Engineer: A phenylalanine near the target's C-terminus lies against both helices of this 73-residue minibinder. The target is the tRNA threonylcarbamoyladenosine biosynthesis protein TsaE from Chlamydiota.

Target sequence: MRVKTYSPEETLGWGRECGKTLPLGSVVALFGDLGAGKTTLIKGIAQGAAGIPLREVLSPTFTYLNIYHGKKTLYHFDLYRLKDPRDFLHLGFDEHFTLEGISLIEWPEKILDLLPPDTLKISLYHLADTERLIEISDHFAI

Starting binder: MSEERRRRRRRRRRRRLLRRLRAEKAKVDQEIKKAWAKAKKDGDEKAEAKVVLLYVLVASRFAIIARKILRMN

Predicted starting complex, target first:
Amino acid sequence: MRVKTYSPEETLGWGRECGKTLPLGSVVALFGDLGAGKTTLIKGIAQGAAGIPLREVLSPTFTYLNIYHGKKTLYHFDLYRLKDPRDFLHLGFDEHFTLEGISLIEWPEKILDLLPPDTLKISLYHLADTERLIEISDHFAI
Amino acid sequence: MSEERRRRRRRRRRRRLLRRLRAEKAKVDQEIKKAWAKAKKDGDEKAEAKVVLLYVLVASRFAIIARKILRMN
């Protein structure tokens, strides 16, 4: 399923509404190239799900994980620098795929085989200057 | 021997519950896809965005239920 946005503000707004719908335990894999608007979308989701101020949400490219403590606990992963998916396990990061919080994963390609089978997939595509396409799918492979 | 039979019964029960859950999700997904296609045909972008959010909600709810079933003893 797809929705088009025409500005960063619309992408943020959709992210806020998306965040309000996510129950505890959700695992969200965020696909898209650099500059596609993933950080804008994640800011929206974090605000909607947990009331996290927009300025506090930053992609943890060098630290792999930021934890936000709001109305819900959010685990924000950025796996851009991850080279070996086994390091994800050795760092214990899979322990955050619990029913107690919400996981938002940037660069999930690095750990495809480690994702829960019911992970929600969101792909963000650049269409034009301020236009984006948000594509949502799930793989309910049980 | 009795313990192994109990484990087999629990596994069969979990499989039955997951099959029922998968079938119900497929029915709901079909209705959501119809609503999405209608919103697109009508050019109603606000309705389209709302239907996509409904899809997110449904997918996430079924995922949580599936994980609860898989953790049953």
């Amino acid at each position: 399923m797809r929705v088009k946005t025409y500005s960063p503000e619309e992408t943020l707004g959709w992210g806020r509404e998306c965040g309000k719908t996510l129950p505890l335990g959700s695992v969200v894999a965020l696909f898209g190239d650099l500059g596609a608007g993933k950080t804008t979308l994640i800011k929206g989701i974090a605000q909607g799900a947990a009331g996290i101020p927009l300025r506090e949400v930053l992609s943890p490219t060098f630290t792999y994980l930021n934890i936000y403590h709001g109305k819900k606990t959010l685990y924000h992963f950025d796996l851009y620098r991850l080279k070996d998916p086994r390091d994800f396990l050795h760092l214990g990061f899979d322990e955050h795929f619990t029913l107690e919080g919400i996981s938002l994963i940037e660069w999930p390609e690095k750990i495809l085989d480690l994702l829960p089978p019911d992970t929600l997939k969101i792909s963000l595509y650049h269409l034009a200057d301020t236009e984006r396409l948000i594509e949502i799918s799930d793989h309910f492979a049980i | 021997m009795s313990e192994e039979r109990r484990r087999r019964r629990r596994r069969r029960r979990r499989r039955r519950l997951l099959r029922r859950l998968r079938a119900e999700k497929a029915k709901v997904d079909q209705e959501i896809k119809k609503a999405w296609a209608k919103a697109k045909k009508d050019g109603d972008e606000k309705a389209e965005a709302k239907v996509v959010l409904l899809y997110v909600l449904v997918a996430s709810r079924f995922a949580i239920i599936a994980r609860k079933i898989l953790r049953m003893n």

Analyst: Every structure and binding outcome here is a computed prediction, with nothing measured in an assay.

Engineer: Does V52L/Y55K improve affinity for the target?

Analyst: No, predicted affinity is steady, so the start remains the running best. On binder helix 2, the larger Leu52 adds target Trp14 to its packing. Lys55 trades tyrosine's packing on target Ile136 and Ser137, and its hydrogen bonds to Asp138, for a salt bridge to that aspartate. Gains and losses may cancel.

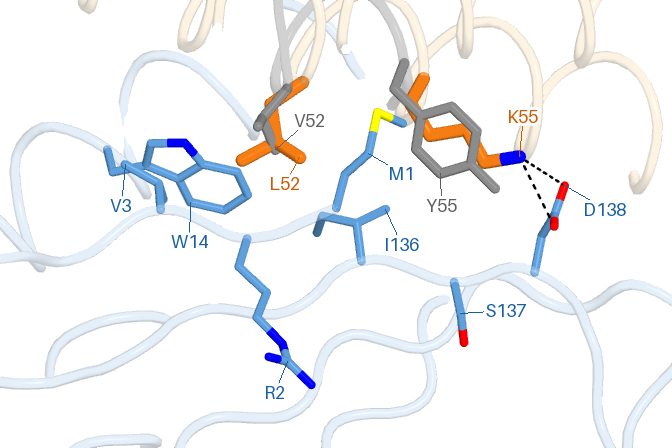
V52L/Y55K near target Met1, Trp14, Ile136 and Asp138, with old side chains gray, new ones orange and target residues blue. The close-ups each come from a single predicted structure, whose polar contacts are dashed; the text counts only contacts that most of the models share.

Engineer: Does R61T bind better or worse than the running best?

Analyst: Better, by prediction, and it is carried forward. Either side chain at this helix 2 position only grazes target Pro23. Binder Val56 gains packing on target Leu22 while some other contacts disappear, so the interface offers no clear explanation.

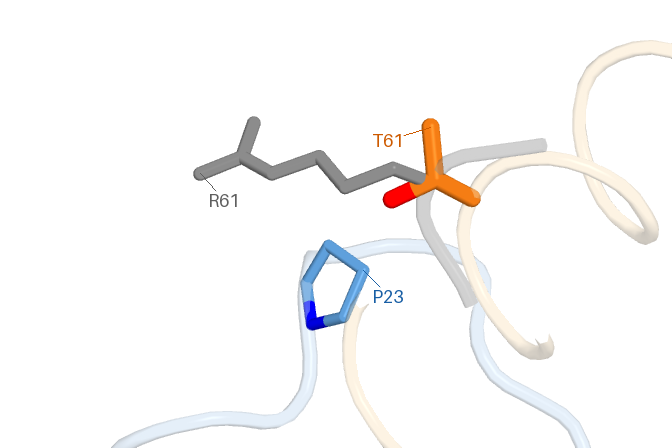
R61T beside target Pro23.

Engineer: Is I64V beneficial, detrimental or neutral?

Analyst: Neutral in the prediction, so it is not kept. On helix 2, isoleucine rests against target loop residues Pro23 and Gly25. Valine, one carbon smaller, retains only Gly25, a trim the site apparently tolerates.

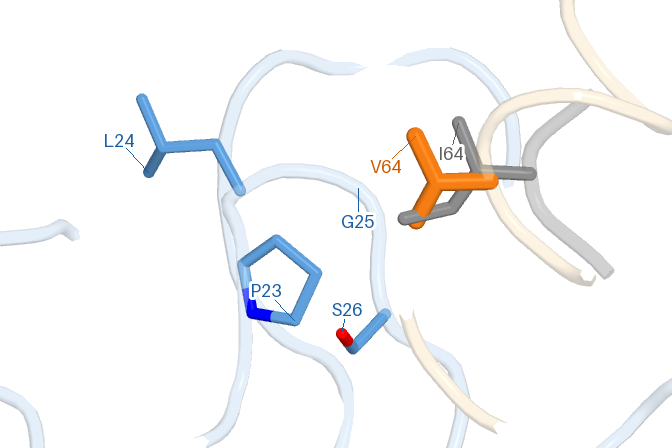
I64V by target Pro23 and Gly25.

Engineer: Would you expect E24K/I64V to help engagement?

Analyst: No, modelled engagement seems unaffected, and the running best stands. Binder Val64 again gives up target Pro23. Position 24 on helix 1 has no lasting target contact with either charge, which may be why the reversal adds nothing.

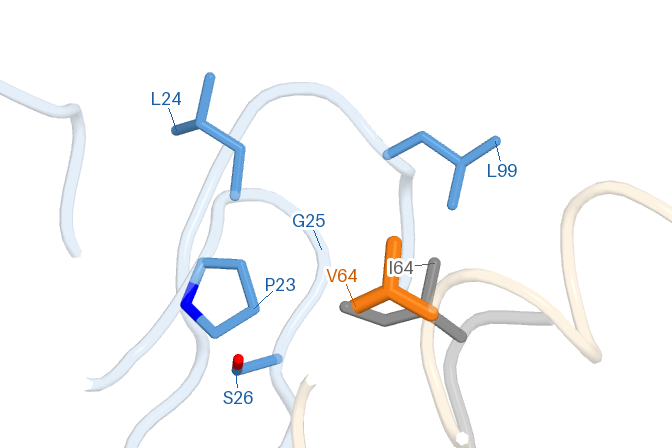
I64V, from E24K/I64V, with target Pro23, Gly25 and Leu99.

Engineer: Does R71H give the target a stronger partner?

Analyst: No, a predicted equivalent, and it is set aside. Near the end of helix 2, arginine reaches target Thr98, whereas the shorter histidine holds no steady contact. That packing looks dispensable.

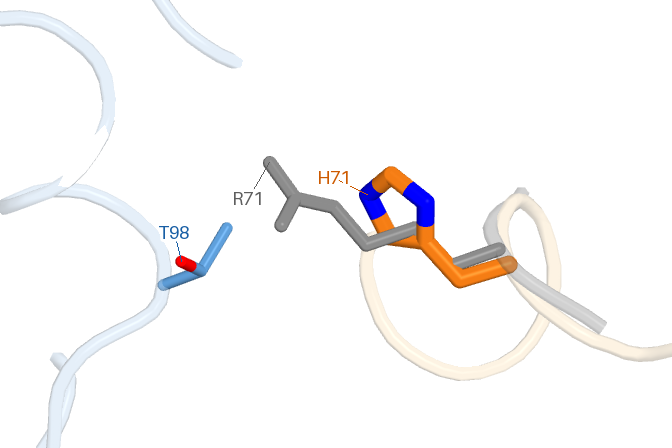
R71H near target Thr98.

Engineer: Is F62P expected to keep, gain or lose binding?

Analyst: It is expected to lose a great deal. Binder Phe62 lies against target Phe140, while proline only brushes target Ile142. The salt bridge from binder Lys25 to target Asp138 also goes. Proline removes an aromatic surface and, lacking a backbone amide hydrogen, may distort helix 2 as well.

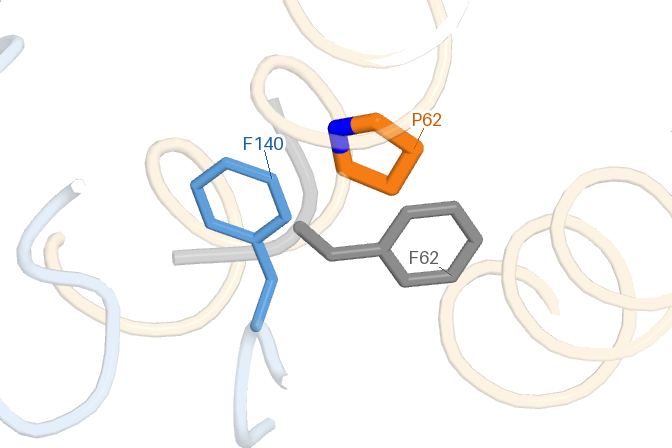
F62P beside target Phe140.

Engineer: Does A37K/I64R improve affinity?

Analyst: No, predicted affinity drops sharply. Position 37 on helix 1 has no steady target contact before or after. Binder Arg64 keeps target Pro23 and hydrogen-bonds to the Leu24 backbone, but loses Gly25, and binder Arg67 loses its bond to the target's Phe97 backbone. A long, charged side chain may fit this loop poorly, though the step isolates neither substitution.

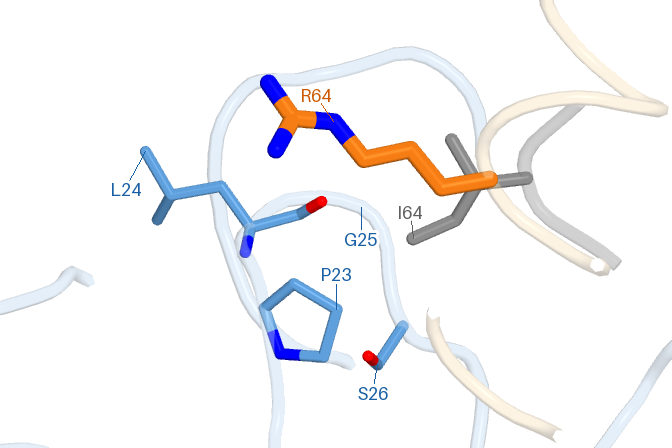
I64R by target Pro23, Leu24 and Gly25.

Engineer: I'm deciding whether to order W36Y/A66K. Does it bind better or worse?

Analyst: Better; computed binding improves, and both substitutions join the running best. On helix 2, Lys66 keeps alanine's contact with target Phe140 and adds a salt bridge to Asp118 and a hydrogen bond to the Ala141 backbone. Its hydrocarbon stem and charged tip seem suited to a ring beside an acid. On helix 1, Tyr36 stays on target Met1 and replaces packing on Arg2 with a bond to its backbone. Either substitution could supply the gain.

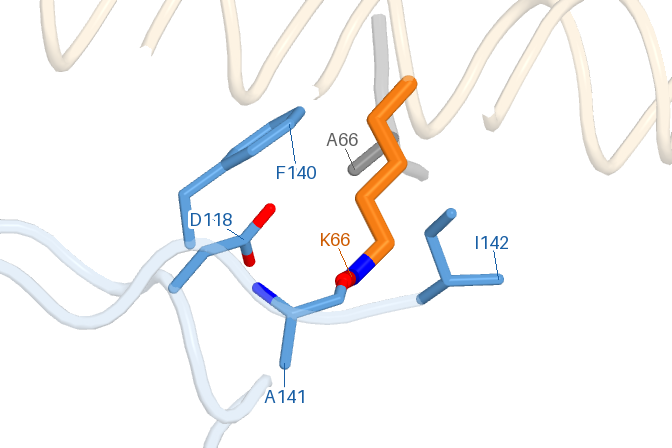
A66K among target Asp118, Phe140 and Ala141.

Engineer: Choose one label for K33E/S60A: beneficial, detrimental or neutral.

Analyst: Neutral, as modelled, so neither is kept. Position 33 on helix 1 hardly reaches target Met1 with either charge. On helix 2, Ala60 meets target Pro23 as serine does, suggesting the hydroxyl is unnecessary.

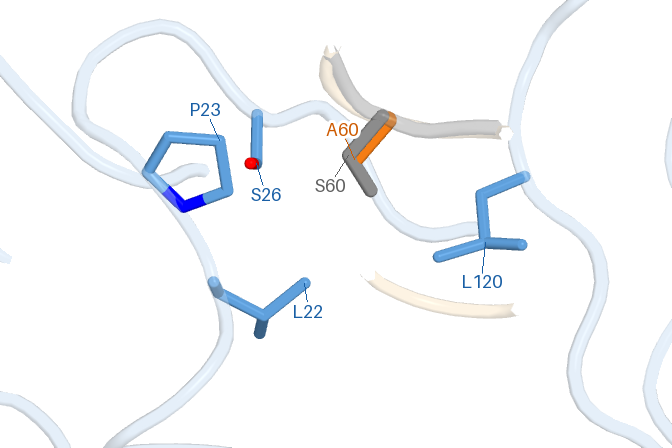
S60A near target Leu22 and Pro23.

Engineer: Should V56A/I64A help the binder engage?

Analyst: No, it is predicted to hinder engagement severely, and the binder shifts on the target. Val56, midway along helix 2, nestles against target Trp14, Leu22 and Ile136, but alanine only skims Leu120 and Ile136. Binder Ala64 loses target Gly25, and binder Val52 and Tyr55 shed contacts too. Alanine probably leaves too little hydrophobic bulk at one or both sites.

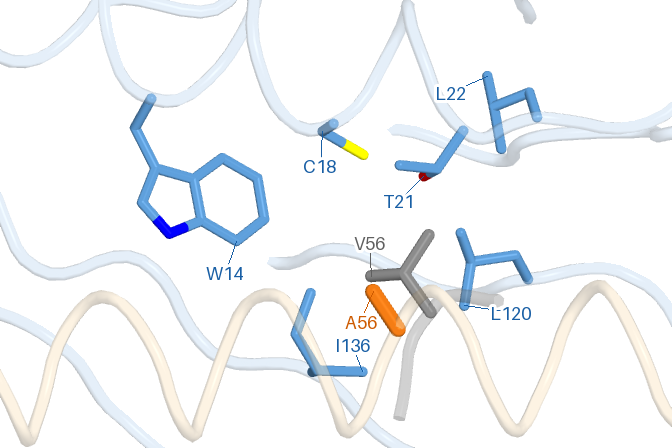
V56A among target Trp14, Leu22, Leu120 and Ile136.

Engineer: Does R22L/V52T make a stronger partner than the running best?

Analyst: Yes, a stronger one by prediction, and both are carried forward. On helix 1, the binder's new Leu22 keeps arginine's contact with target Ile142 and adds Phe140, a nonpolar match for both. Binder Thr52, similar in shape to valine, stays on target Ile136, loses Val3 and hydrogen-bonds to Trp14. The credit cannot be divided between them.

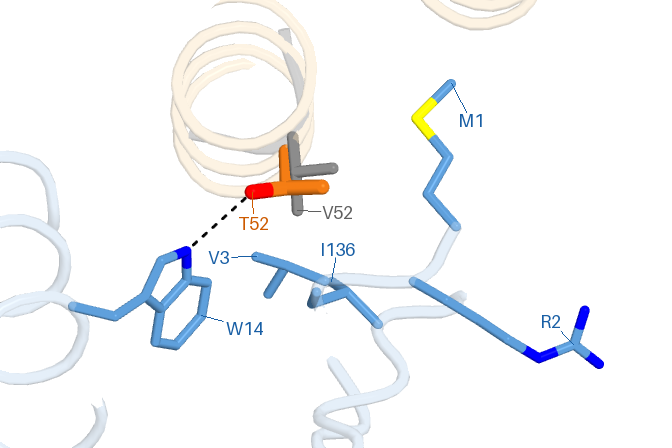
V52T near target Val3, Trp14 and Ile136.

Engineer: Is K25Y/Y55R likely to keep, gain or lose binding?

Analyst: It is predicted to lose binding. On helix 1, Tyr25 still touches target Phe140 but cannot form lysine's salt bridge to Asp138. Binder Arg55 lies against that aspartate without tyrosine's hydrogen bonds. Binder Lys33 picks up a bridge to it, apparently not enough to compensate. Since the earlier Lys55 variant holds steady with its own bridge, polar bonding here may matter more than tyrosine itself.

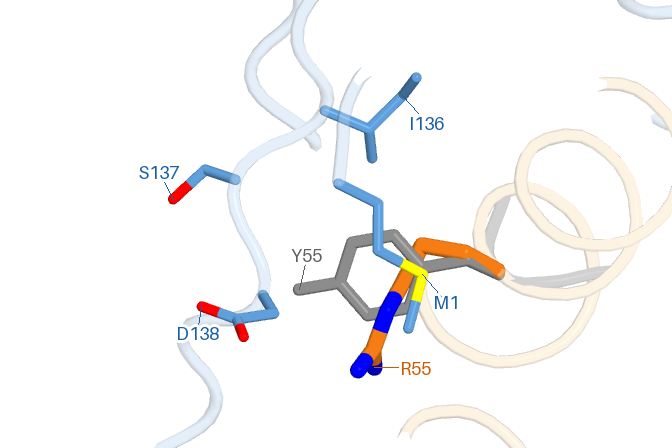
Y55R by target Met1, Ile136 and Asp138.

Engineer: Does L18M/L53F improve affinity?

Analyst: No, computed affinity drops. On helix 1, Met18 loses leucine's hold on target Ile142. On helix 2, Phe53 keeps target Trp14 and Glu17 but loses Cys18. Both replacements are hydrophobic, so shape is the likelier problem, at either position.

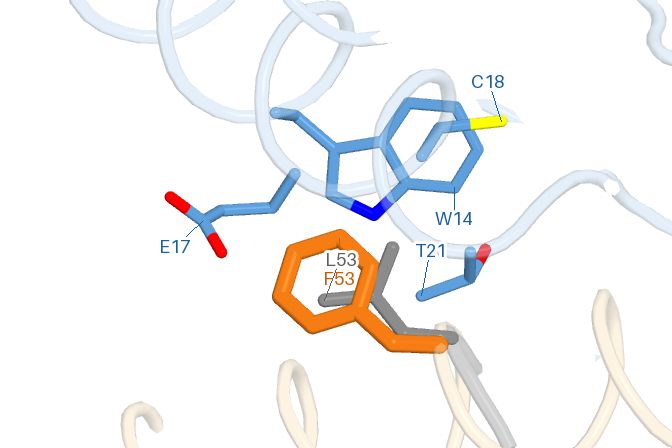
L53F against target Trp14, Glu17 and Cys18.

Engineer: Does R19Y/L21Q bind better or worse?

Analyst: Far worse, in the prediction. On helix 1, Tyr19 loses arginine's faint touch on target Ile142, and polar Gln21 loses leucine's packing on Phe140. Binder Leu18 and Leu22 also let go of the target's tail. Disruption of this hydrophobic cluster is a plausible cause, though neither substitution appears alone.

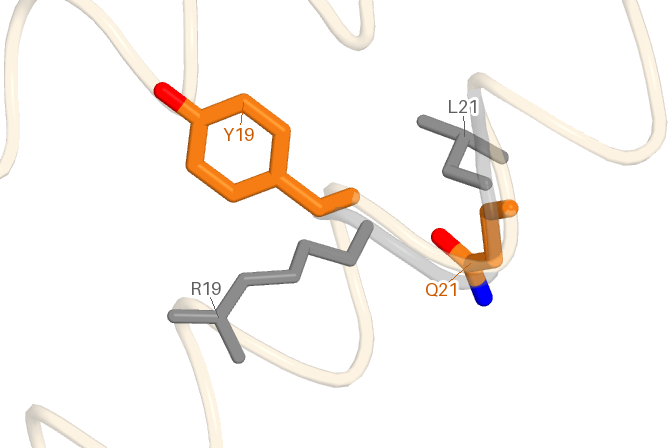
R19Y/L21Q with the old binder laid onto the new pose and no target residue close enough to draw.

Engineer: Is L53M beneficial, detrimental or neutral?

Analyst: Neutral, as computed, so binder Leu53 stays. Flexible methionine preserves the packing on target Trp14, Glu17 and Cys18, suggesting that either nonaromatic chain fits this helix face.

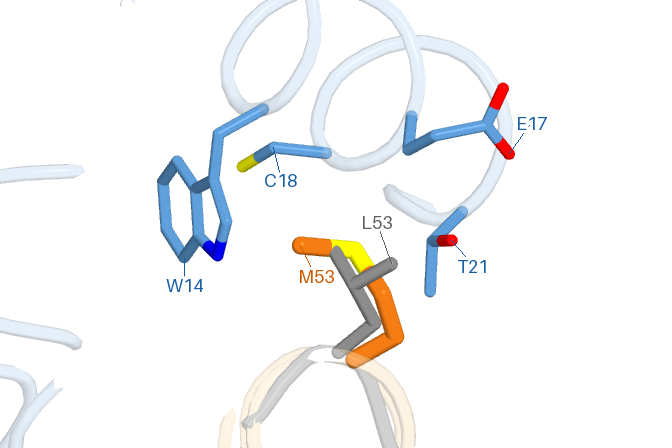
L53M against target Trp14, Glu17 and Cys18.

Engineer: Would you expect I32R to help engagement?

Analyst: No, modelled engagement suffers greatly. Arginine still touches target Met1 as isoleucine does, but along helix 1, binder Leu18 and Leu22 lose target Ile142. A long, charged residue against methionine may disturb how the helix sits.

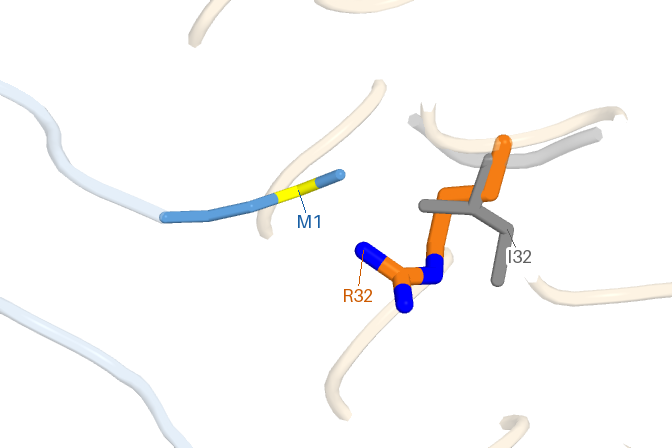
I32R beside target Met1.

Engineer: Does A49S/A63S give the target a stronger partner?

Analyst: No, an equivalent one is predicted, and neither is kept. On helix 2, position 49 still only skims target Val3 and Trp14. Binder Ser63 adds a hydrogen bond to alanine's contact with target Asp118, perhaps merely replacing bonds to water.

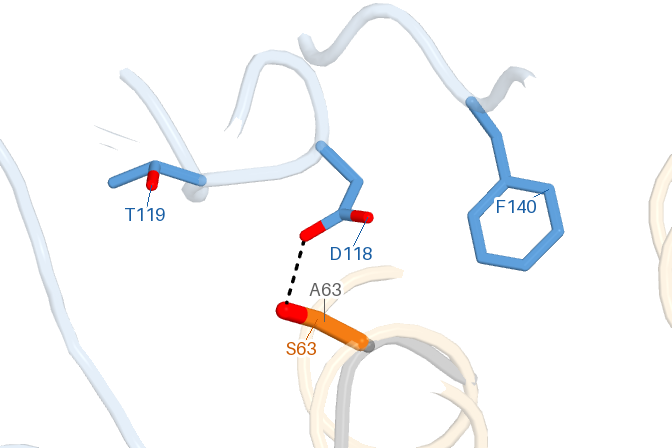
A63S near target Asp118, Thr119 and Phe140.

Engineer: Which design is best overall?

Analyst: The one carrying R22L/W36Y/V52T/R61T/A66K, predicted to bind far better than the start, with a confidently modelled interface.

Its sequence: MSEERRRRRRRRRRRRLLRRLLAEKAKVDQEIKKAYAKAKKDGDEKAEAKVTLLYVLVASTFAIIKRKILRMN

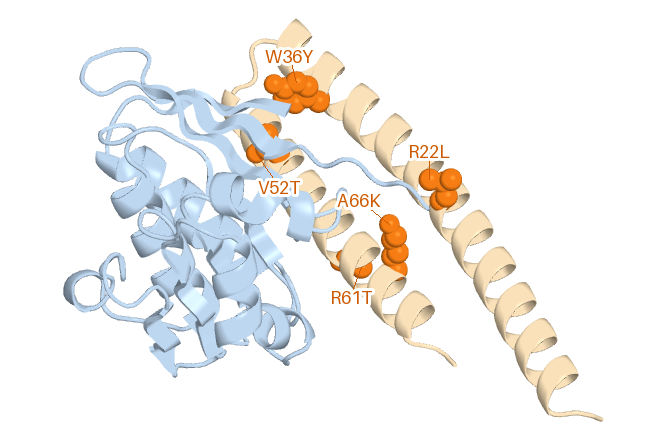
The final complex, target pale blue and binder pale orange, with side chains that differ from the start as orange spheres.

Engineer: What does this target want from a binder?

Analyst: The predictions favor hydrophobic cover for target Phe140 and Ile142, supplied by binder Leu18, Leu21, Leu22 and Phe62. They also favor binder Ile32 on target Met1, Val56 and leucine or methionine at 53 by target Trp14, and isoleucine or valine at 64 by target Gly25.

Around that packing, they favor polar partners: binder Lys25 and Tyr55 for target Asp138, Lys66 for target Asp118, Thr52 for target Trp14 and Tyr36 for the target's Arg2 backbone, though this evidence comes from paired substitutions. Threonine is preferred to arginine at binder position 61, for no evident reason.

They argue against proline at binder position 62, arginine at 32 and probably 64, shrinking 56 and 64 together, and changes that loosen the hydrophobic cluster or the bonds to target Asp138.